Side-chain replacements in a minibinder for a winged helix DNA-binding protein

The target is a winged helix DNA-binding protein from Pseudomonadota.

Target sequence: MSDTLSQLESDLNGPLVASAHLVVEGQVPASEFEFGMILTWNAFSRWATSCMSAAGAPDLGMVDIMVLNHICHRGKQKKLADICFTLNFADTHIVSYSLRKLSGSLLISSKKIGKEVFYSPTKKGLALVERYVTVRTKCLVPSIDQNLVEKLSSTARTLREMSGTYDQAARAASSLV

Starting binder sequence: MPTQEELIEAARKATPDNFHSVALDAIMVAARSPDGEEFLRRFLKAKGGDDPDEDLVEEIFERYELAR

Co-folded model of the target and the binder:
Amino acid sequence: MSDTLSQLESDLNGPLVASAHLVVEGQVPASEFEFGMILTWNAFSRWATSCMSAAGAPDLGMVDIMVLNHICHRGKQKKLADICFTLNFADTHIVSYSLRKLSGSLLISSKKIGKEVFYSPTKKGLALVERYVTVRTKCLVPSIDQNLVEKLSSTARTLREMSGTYDQAARAASSLV
Amino acid sequence: MPTQEELIEAARKATPDNFHSVALDAIMVAARSPDGEEFLRRFLKAKGGDDPDEDLVEEIFERYELAR
């Protein structure tokens, strides 16, 4: 009886083995970051598709929305490899399929220059993205107060850095074969 | 470790399936090189045939925390 209680007190006061595993160098902050990414990605995906549906294109999925918005960004025509790398897609077939769908919907056009294909938005694609931005300005932007602006900028920098960290870790893990 | 010139040639030969991996190798070499930005620009030019999109260069430097 007393040995059992003493053992429980020792377990509670000594190194918390389960807690120690959770606090292993870098693991607790990384796990919290990863859970935040999961929550944010799922919510962002629902938001983006709802926003695009309200803009008039309910048939566009998340990849289509990311690719179209990127192609419209800054007005420069873009190559498949650059789109994939910028958006961090390692499997180019996912992006290629979306480009075919967007082209078939007349939202983007392609032009072959030498052996490279370049993509740029059509007037229809630009108009769709403008409606997307209008819906976003109406439905999302008012919920973002100015105290969040610096936190969002700092978080975006952290997300970019962690994407590189995960890419390098994945490469290192592949070398362990 | 691949040399800068080996990676330039790998960029020219890269396929859609392996470019991400080849690019990561080039980024690692750039990070260890005093001329890393110049090398990375040459790498991207070898892939695309023209000077790289500055937005792409900026994204790589930020994502992988490369010195400018």

Every structure and binding effect described here is computed rather than measured.

Changing the binder's leucine 56 to methionine, in helix 4, likely leaves complex formation unaffected. Both side chains are hydrophobic and similar in size, but neither design can be placed reliably on the target, so their contacts cannot be compared.

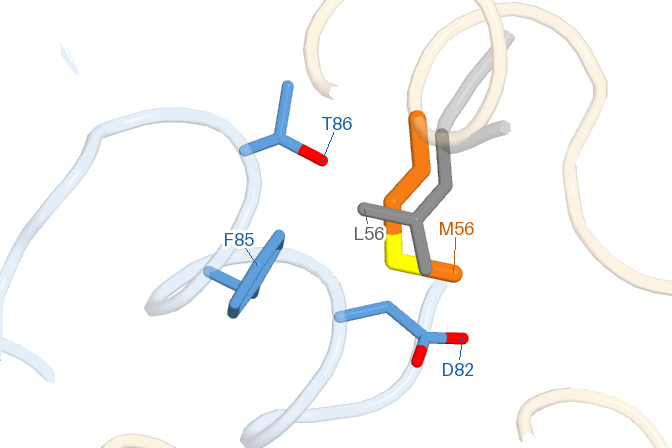
Leucine 56 to methionine, with the old side chain gray, the new one orange, and target Asp82, Phe85 and Thr86 blue. Only one of the repeated predictions is pictured each time, with dashes for its possible hydrogen bonds; the description keeps to bonds found in a majority of the models.

Predicted affinity after changing aspartate 55 to glutamate stands level with that of the starting design. This helix 4 replacement lengthens the side chain and keeps its charge, and the binding mode remains uncertain.

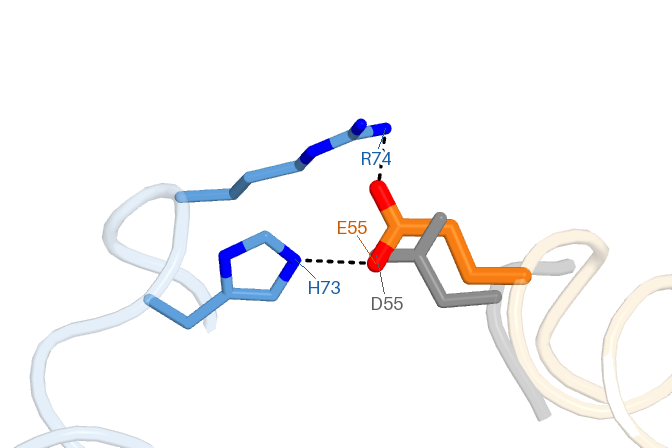
Aspartate 55 to glutamate, with target His73 and Arg74.

Against the starting design, the arginine 63 to glutamate mutant loses on predicted affinity. A charge on helix 4 is reversed, but neither complex is defined well enough to explain the loss.

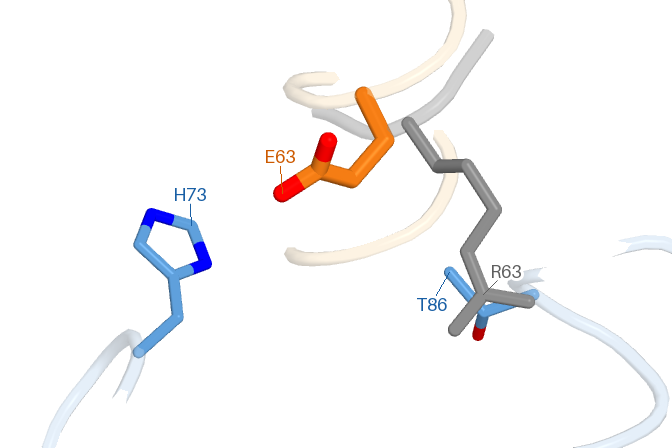
Arginine 63 to glutamate, with target His73 and Thr86 and the old binder superimposed on the new pose.

Changing methionine 28 to glutamate and glutamate 65 to lysine together has a favorable computed effect on binding. The binder now takes a defined position, where Glu28 in helix 2 forms a salt bridge with target Arg171 and Lys65 in helix 4 rests against target Glu161. Better charge matching is a plausible cause, though neither replacement can be credited alone. Both are carried forward.

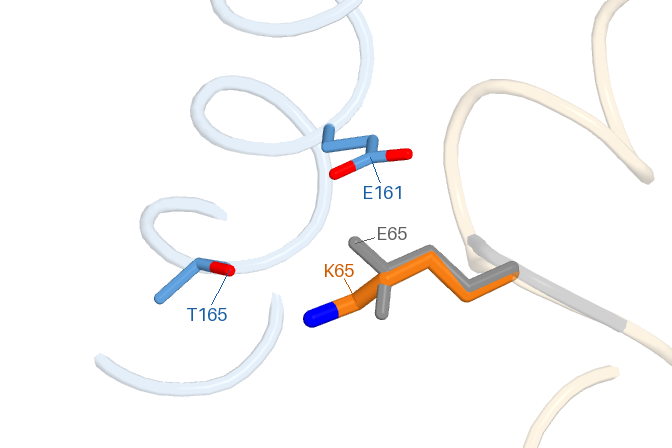
Glutamate 65 to lysine, with target Glu161 and Thr165.

Relative to this double mutant, changing glutamate 62 to tyrosine is predicted to give an equivalent binder. In helix 4, a salt bridge to target Arg160 gives way to packing against target Arg157, Arg160 and Glu161, while binder Arg63 loses its hydrogen bond to target Asn88. Broader packing may offset the polar losses. Glu62 stays.

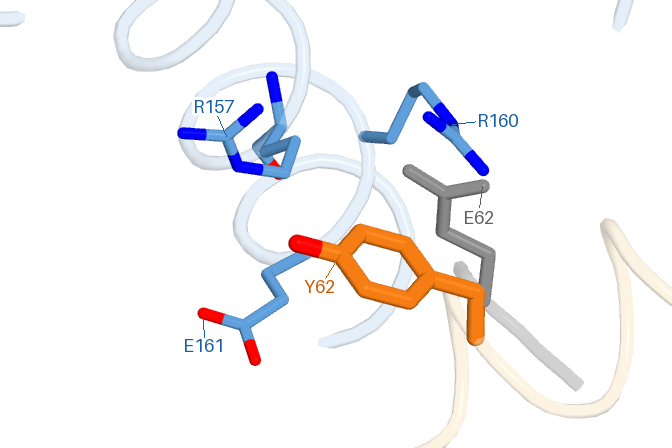
Glutamate 62 to tyrosine, with target Arg157, Arg160 and Glu161.

Changing isoleucine 27 to leucine likely disfavors complex formation. Ile27, in helix 2, only grazes target Phe85 and Gln168, yet the mutant has no dependable placement. Such light contacts do not explain the result.

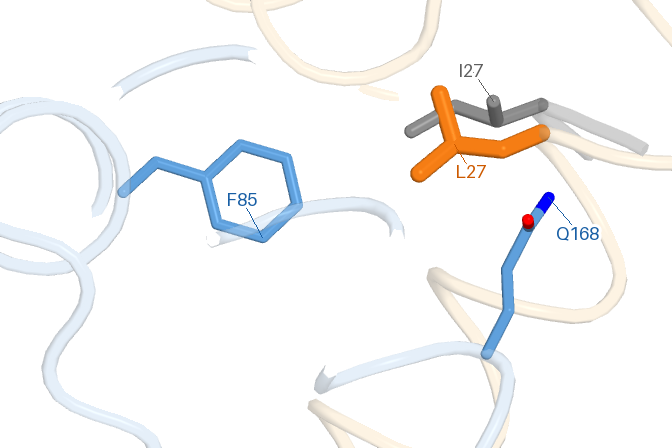
Isoleucine 27 to leucine, with target Phe85 and Gln168.

Modelled affinity after changing arginine 63 to lysine falls below that of the best design so far. Arg63 hydrogen-bonds to target Asn88 and to the backbone of target Phe85 and Thr86, whereas with lysine the binding mode becomes uncertain. Since glutamate also fares worse, the position seems to need arginine's long reach and branched hydrogen-bonding tip, beyond positive charge alone.

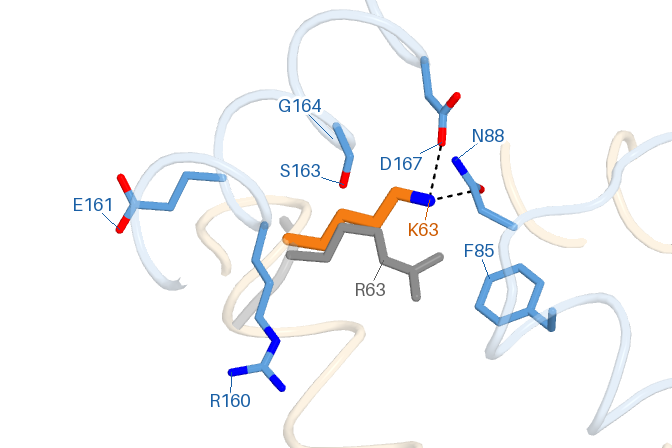
Arginine 63 to lysine, with target Phe85, Asn88, Arg160, Ser163 and neighboring residues.

Against the best design so far, the leucine 66 to alanine mutant wins on predicted affinity by a wide margin. Leu66, in helix 4, has no persistent target contact, but Ala66 sits against target Arg160 and Glu161. Binder Pro16 moves from target Thr92 to Leu80, and binder His20 and Leu24 gain packing with target Asn88 and Phe85, respectively. The smaller side chain may let the binder settle more closely, outweighing the salt bridges that its Glu28 and Glu62 lose. Ala66 is kept.

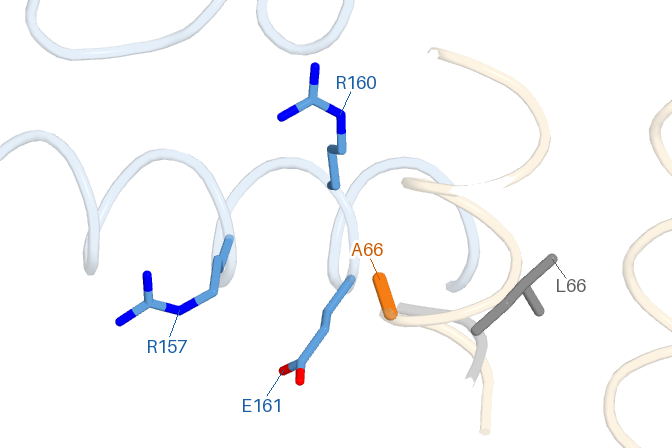
Leucine 66 to alanine, with target Arg157, Arg160 and Glu161 and the old binder superimposed on the new pose.

Relative to the Ala66 design, changing aspartate 25 to tyrosine and leucine 56 to arginine is predicted to make a far poorer binder. Position 25, in helix 2, trades its salt bridge with target Arg171 for packing. Arg56 gains a salt bridge to target Asp82, but binder Lys47 loses its own, and binder Leu24 leaves target Phe85 and Arg171. Although binder Glu28 regains its pairing with Arg171, the new ion pairs apparently fail to cover the losses. The two replacements cannot be judged separately.

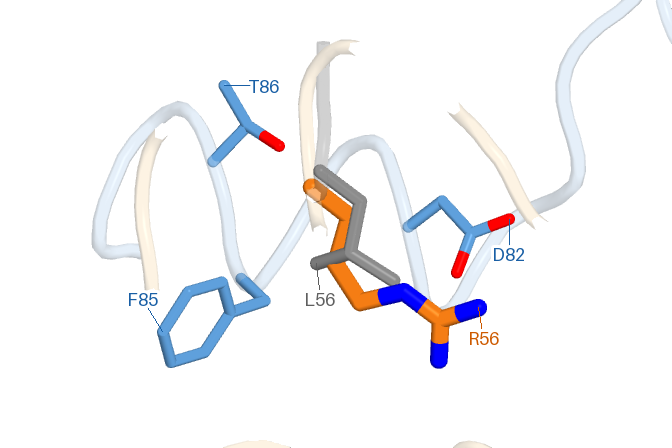
Leucine 56 to arginine, with target Asp82, Phe85 and Thr86.

The computed effect of changing lysine 47 to tyrosine is favorable for binding. Lys47, in helix 3, pairs with target Asp82 but lies near the like charge of target Lys79. Tyr47 packs against both and hydrogen-bonds to Asp82, probably relieving repulsion while preserving a polar link. Binder Glu28 also gains a hydrogen bond to target Gln168. This mutant becomes the best design so far.

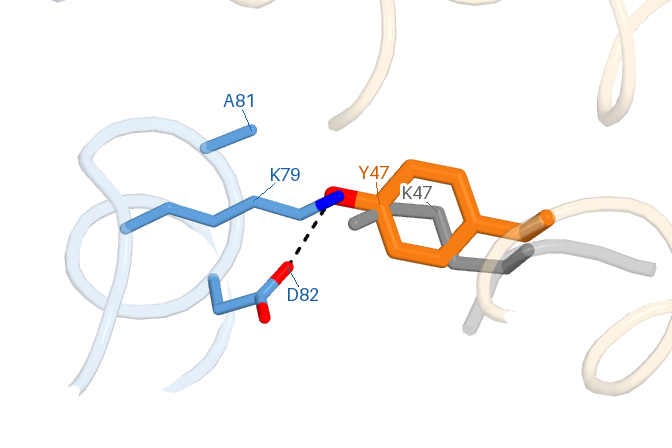
Lysine 47 to tyrosine, with target Lys79, Ala81 and Asp82.

Returning lysine 65 to glutamate likely leaves complex formation unchanged. Neither residue keeps in contact with the target, so the charge here seems unimportant in this design, whatever its earlier role. Lys65 is retained.

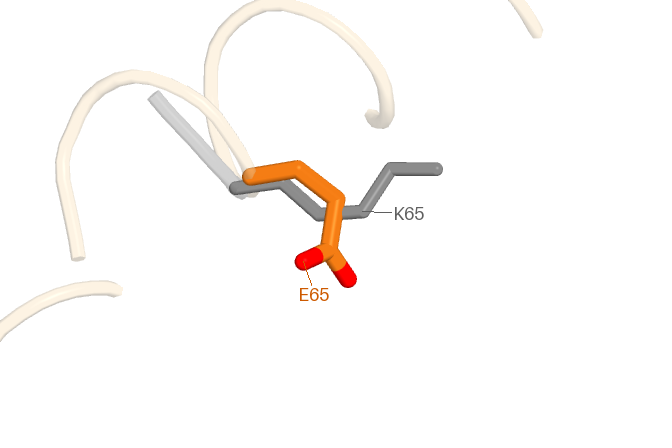
Lysine 65 to glutamate, with no target residue near enough to draw.

Expected affinity after changing glutamate 59 to tyrosine stands far below that of the best design so far. Glu59, in helix 4, touches target Thr86 and forms a salt bridge with target Arg160. The ring reaches target Phe85 as well as Thr86 but gives up the ion pair, and binder Arg63 loses its hydrogen bond to the Phe85 backbone. New salt bridges from binder Glu62 and Arg63 apparently do not compensate.

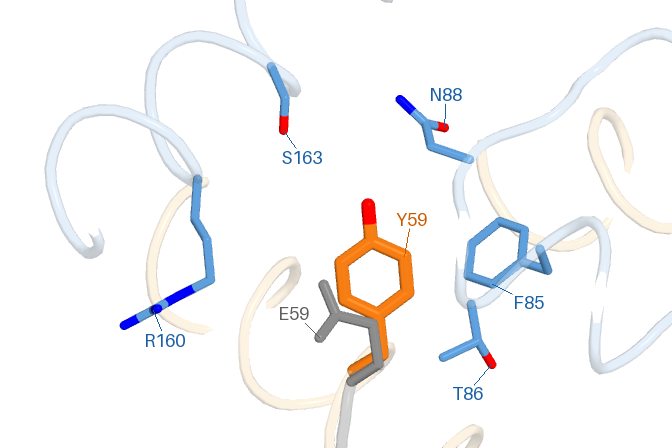
Glutamate 59 to tyrosine, with target Phe85, Thr86, Asn88, Arg160 and Ser163.

Against the best design so far, the leucine 24 to phenylalanine mutant ties on predicted affinity. Leu24, in helix 2, touches target Phe85 and Asp167, while the larger ring lies along target Gly164, Asp167, Gln168 and Arg171. Binder Ser21 gains hydrogen bonding to Arg171 as binder Glu28 loses its bond to Gln168. The exchange appears even, and Leu24 stays.

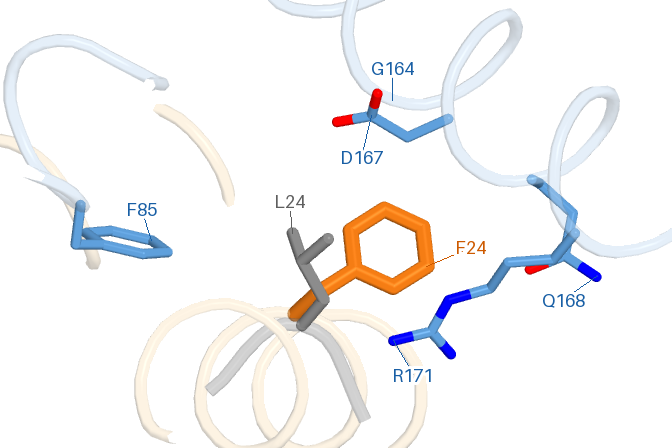
Leucine 24 to phenylalanine, with target Phe85, Gly164, Asp167, Gln168 and Arg171.

Changing phenylalanine 19 to histidine has a strongly unfavorable computed effect on binding. Phe19, in helix 2, lies against target Ala81 and Phe85. Histidine stays on Ala81 and hydrogen-bonds to its backbone but leaves Phe85, while binder Pro16 and Asp17 lose their hold on target Leu80 and Thr92. This nonpolar patch probably suits the larger, more hydrophobic ring.

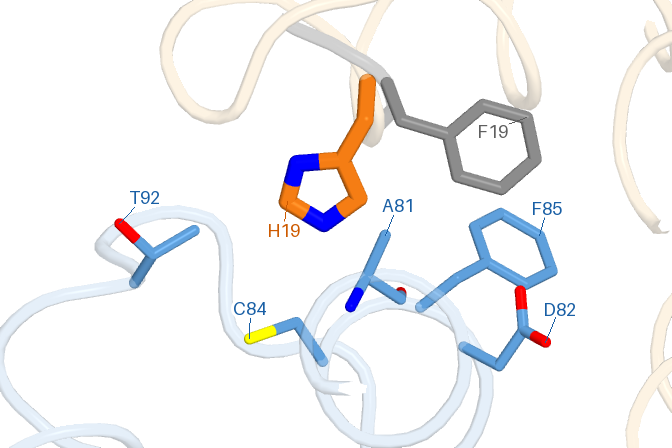
Phenylalanine 19 to histidine, with target Ala81, Asp82, Cys84, Phe85 and Thr92.

Relative to the best design so far, changing glutamate 59 to leucine is predicted to make a poorer binder. Leucine still touches target Thr86 but cannot pair with target Arg160, and binder Leu24 and Ile27 slip off target Phe85, though some packing is gained elsewhere. As with tyrosine, packing seems an inadequate substitute for the negative charge.

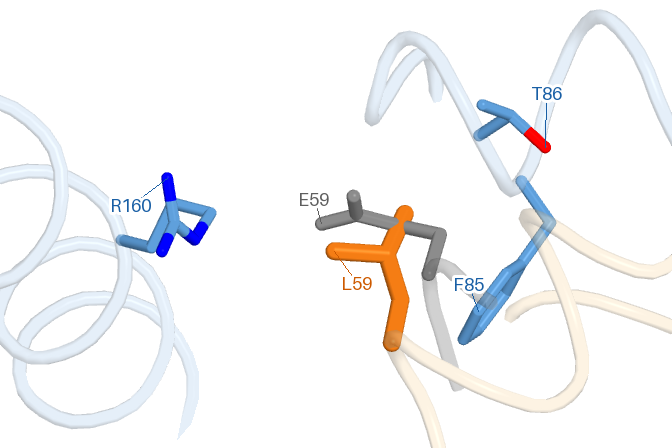
Glutamate 59 to leucine, with target Phe85, Thr86 and Arg160.

Changing glutamate 54 to asparagine and arginine 63 to tryptophan is expected to disfavor complex formation strongly. Glu54, in helix 4, forms a salt bridge with target Arg74, and Arg63 hydrogen-bonds to target Phe85, Thr86 and Asn88. The mutant has no well-defined position on the target. Neutral asparagine and bulky tryptophan probably cannot reproduce those links, but their shares of the loss are unknown.

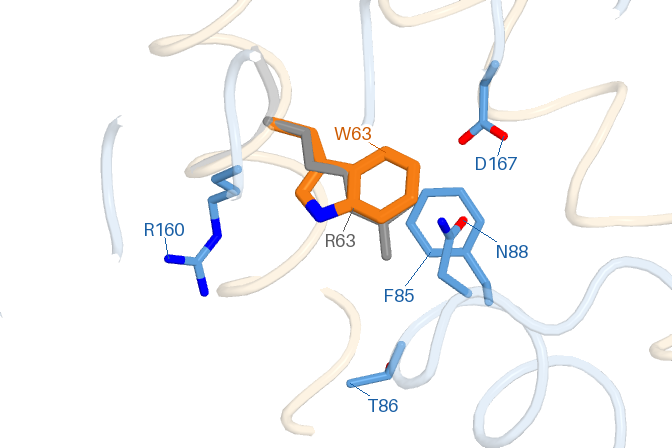
Arginine 63 to tryptophan, with target Phe85, Thr86, Asn88, Arg160 and Asp167 and the mutant superimposed on the earlier pose.

Modelled affinity after changing glutamate 54 to aspartate stands far below that of the best design so far, and the binding mode again becomes uncertain. Aspartate keeps the charge but is one carbon shorter, so it may fail to reach target Arg74. It is also less favorable in a helix, which could contribute.

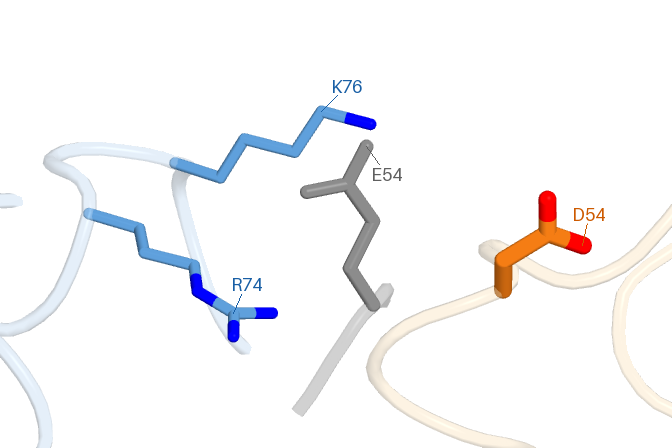
Glutamate 54 to aspartate, with target Arg74 and Lys76 and the mutant superimposed on the earlier pose.

The best design overall carries methionine 28 to glutamate, lysine 47 to tyrosine, glutamate 65 to lysine and leucine 66 to alanine. It has a well-defined modelled interface and is predicted to bind far better than the starting design.

Final binder sequence: MPTQEELIEAARKATPDNFHSVALDAIEVAARSPDGEEFLRRFLKAYGGDDPDEDLVEEIFERYKAAR

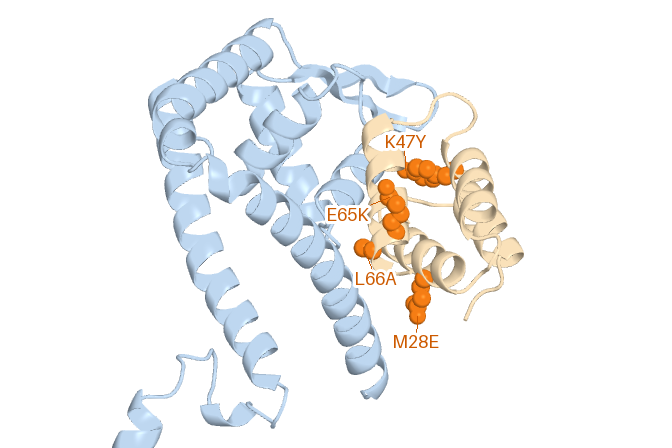
The final complex, with the target pale blue, the binder pale orange and the side chains that differ from the start as orange spheres.

The predictions favor a binder that surrounds target Phe85 with nonpolar side chains, here Phe19, Ala23, Leu24 and Ile27 from helix 2 and Leu56 and Ile60 from helix 4. Beside this patch they favor arginine at binder position 63, bonded to the target's backbone and Asn88, and glutamates at 54 and 59, paired with target Arg74 and Arg160. A small residue suits binder position 66, near target Glu161, and tyrosine suits position 47, against target Lys79 and Asp82. Further acidic binder residues, Asp25, Asp51, Asp53, Asp55 and Glu58, meet the target's arginines and lysines, though their individual worth is not established.

Binder positions 24, 62 and 65 tolerate the alternatives tried. The predictions argue against bulk at 66, a polar ring at 19 and trading the charge at 59 for packing. They also disfavor leucine at 27, aspartate at 54 and lysine at 63, conservative replacements whose losses suggest that length and shape matter here as well as chemical class.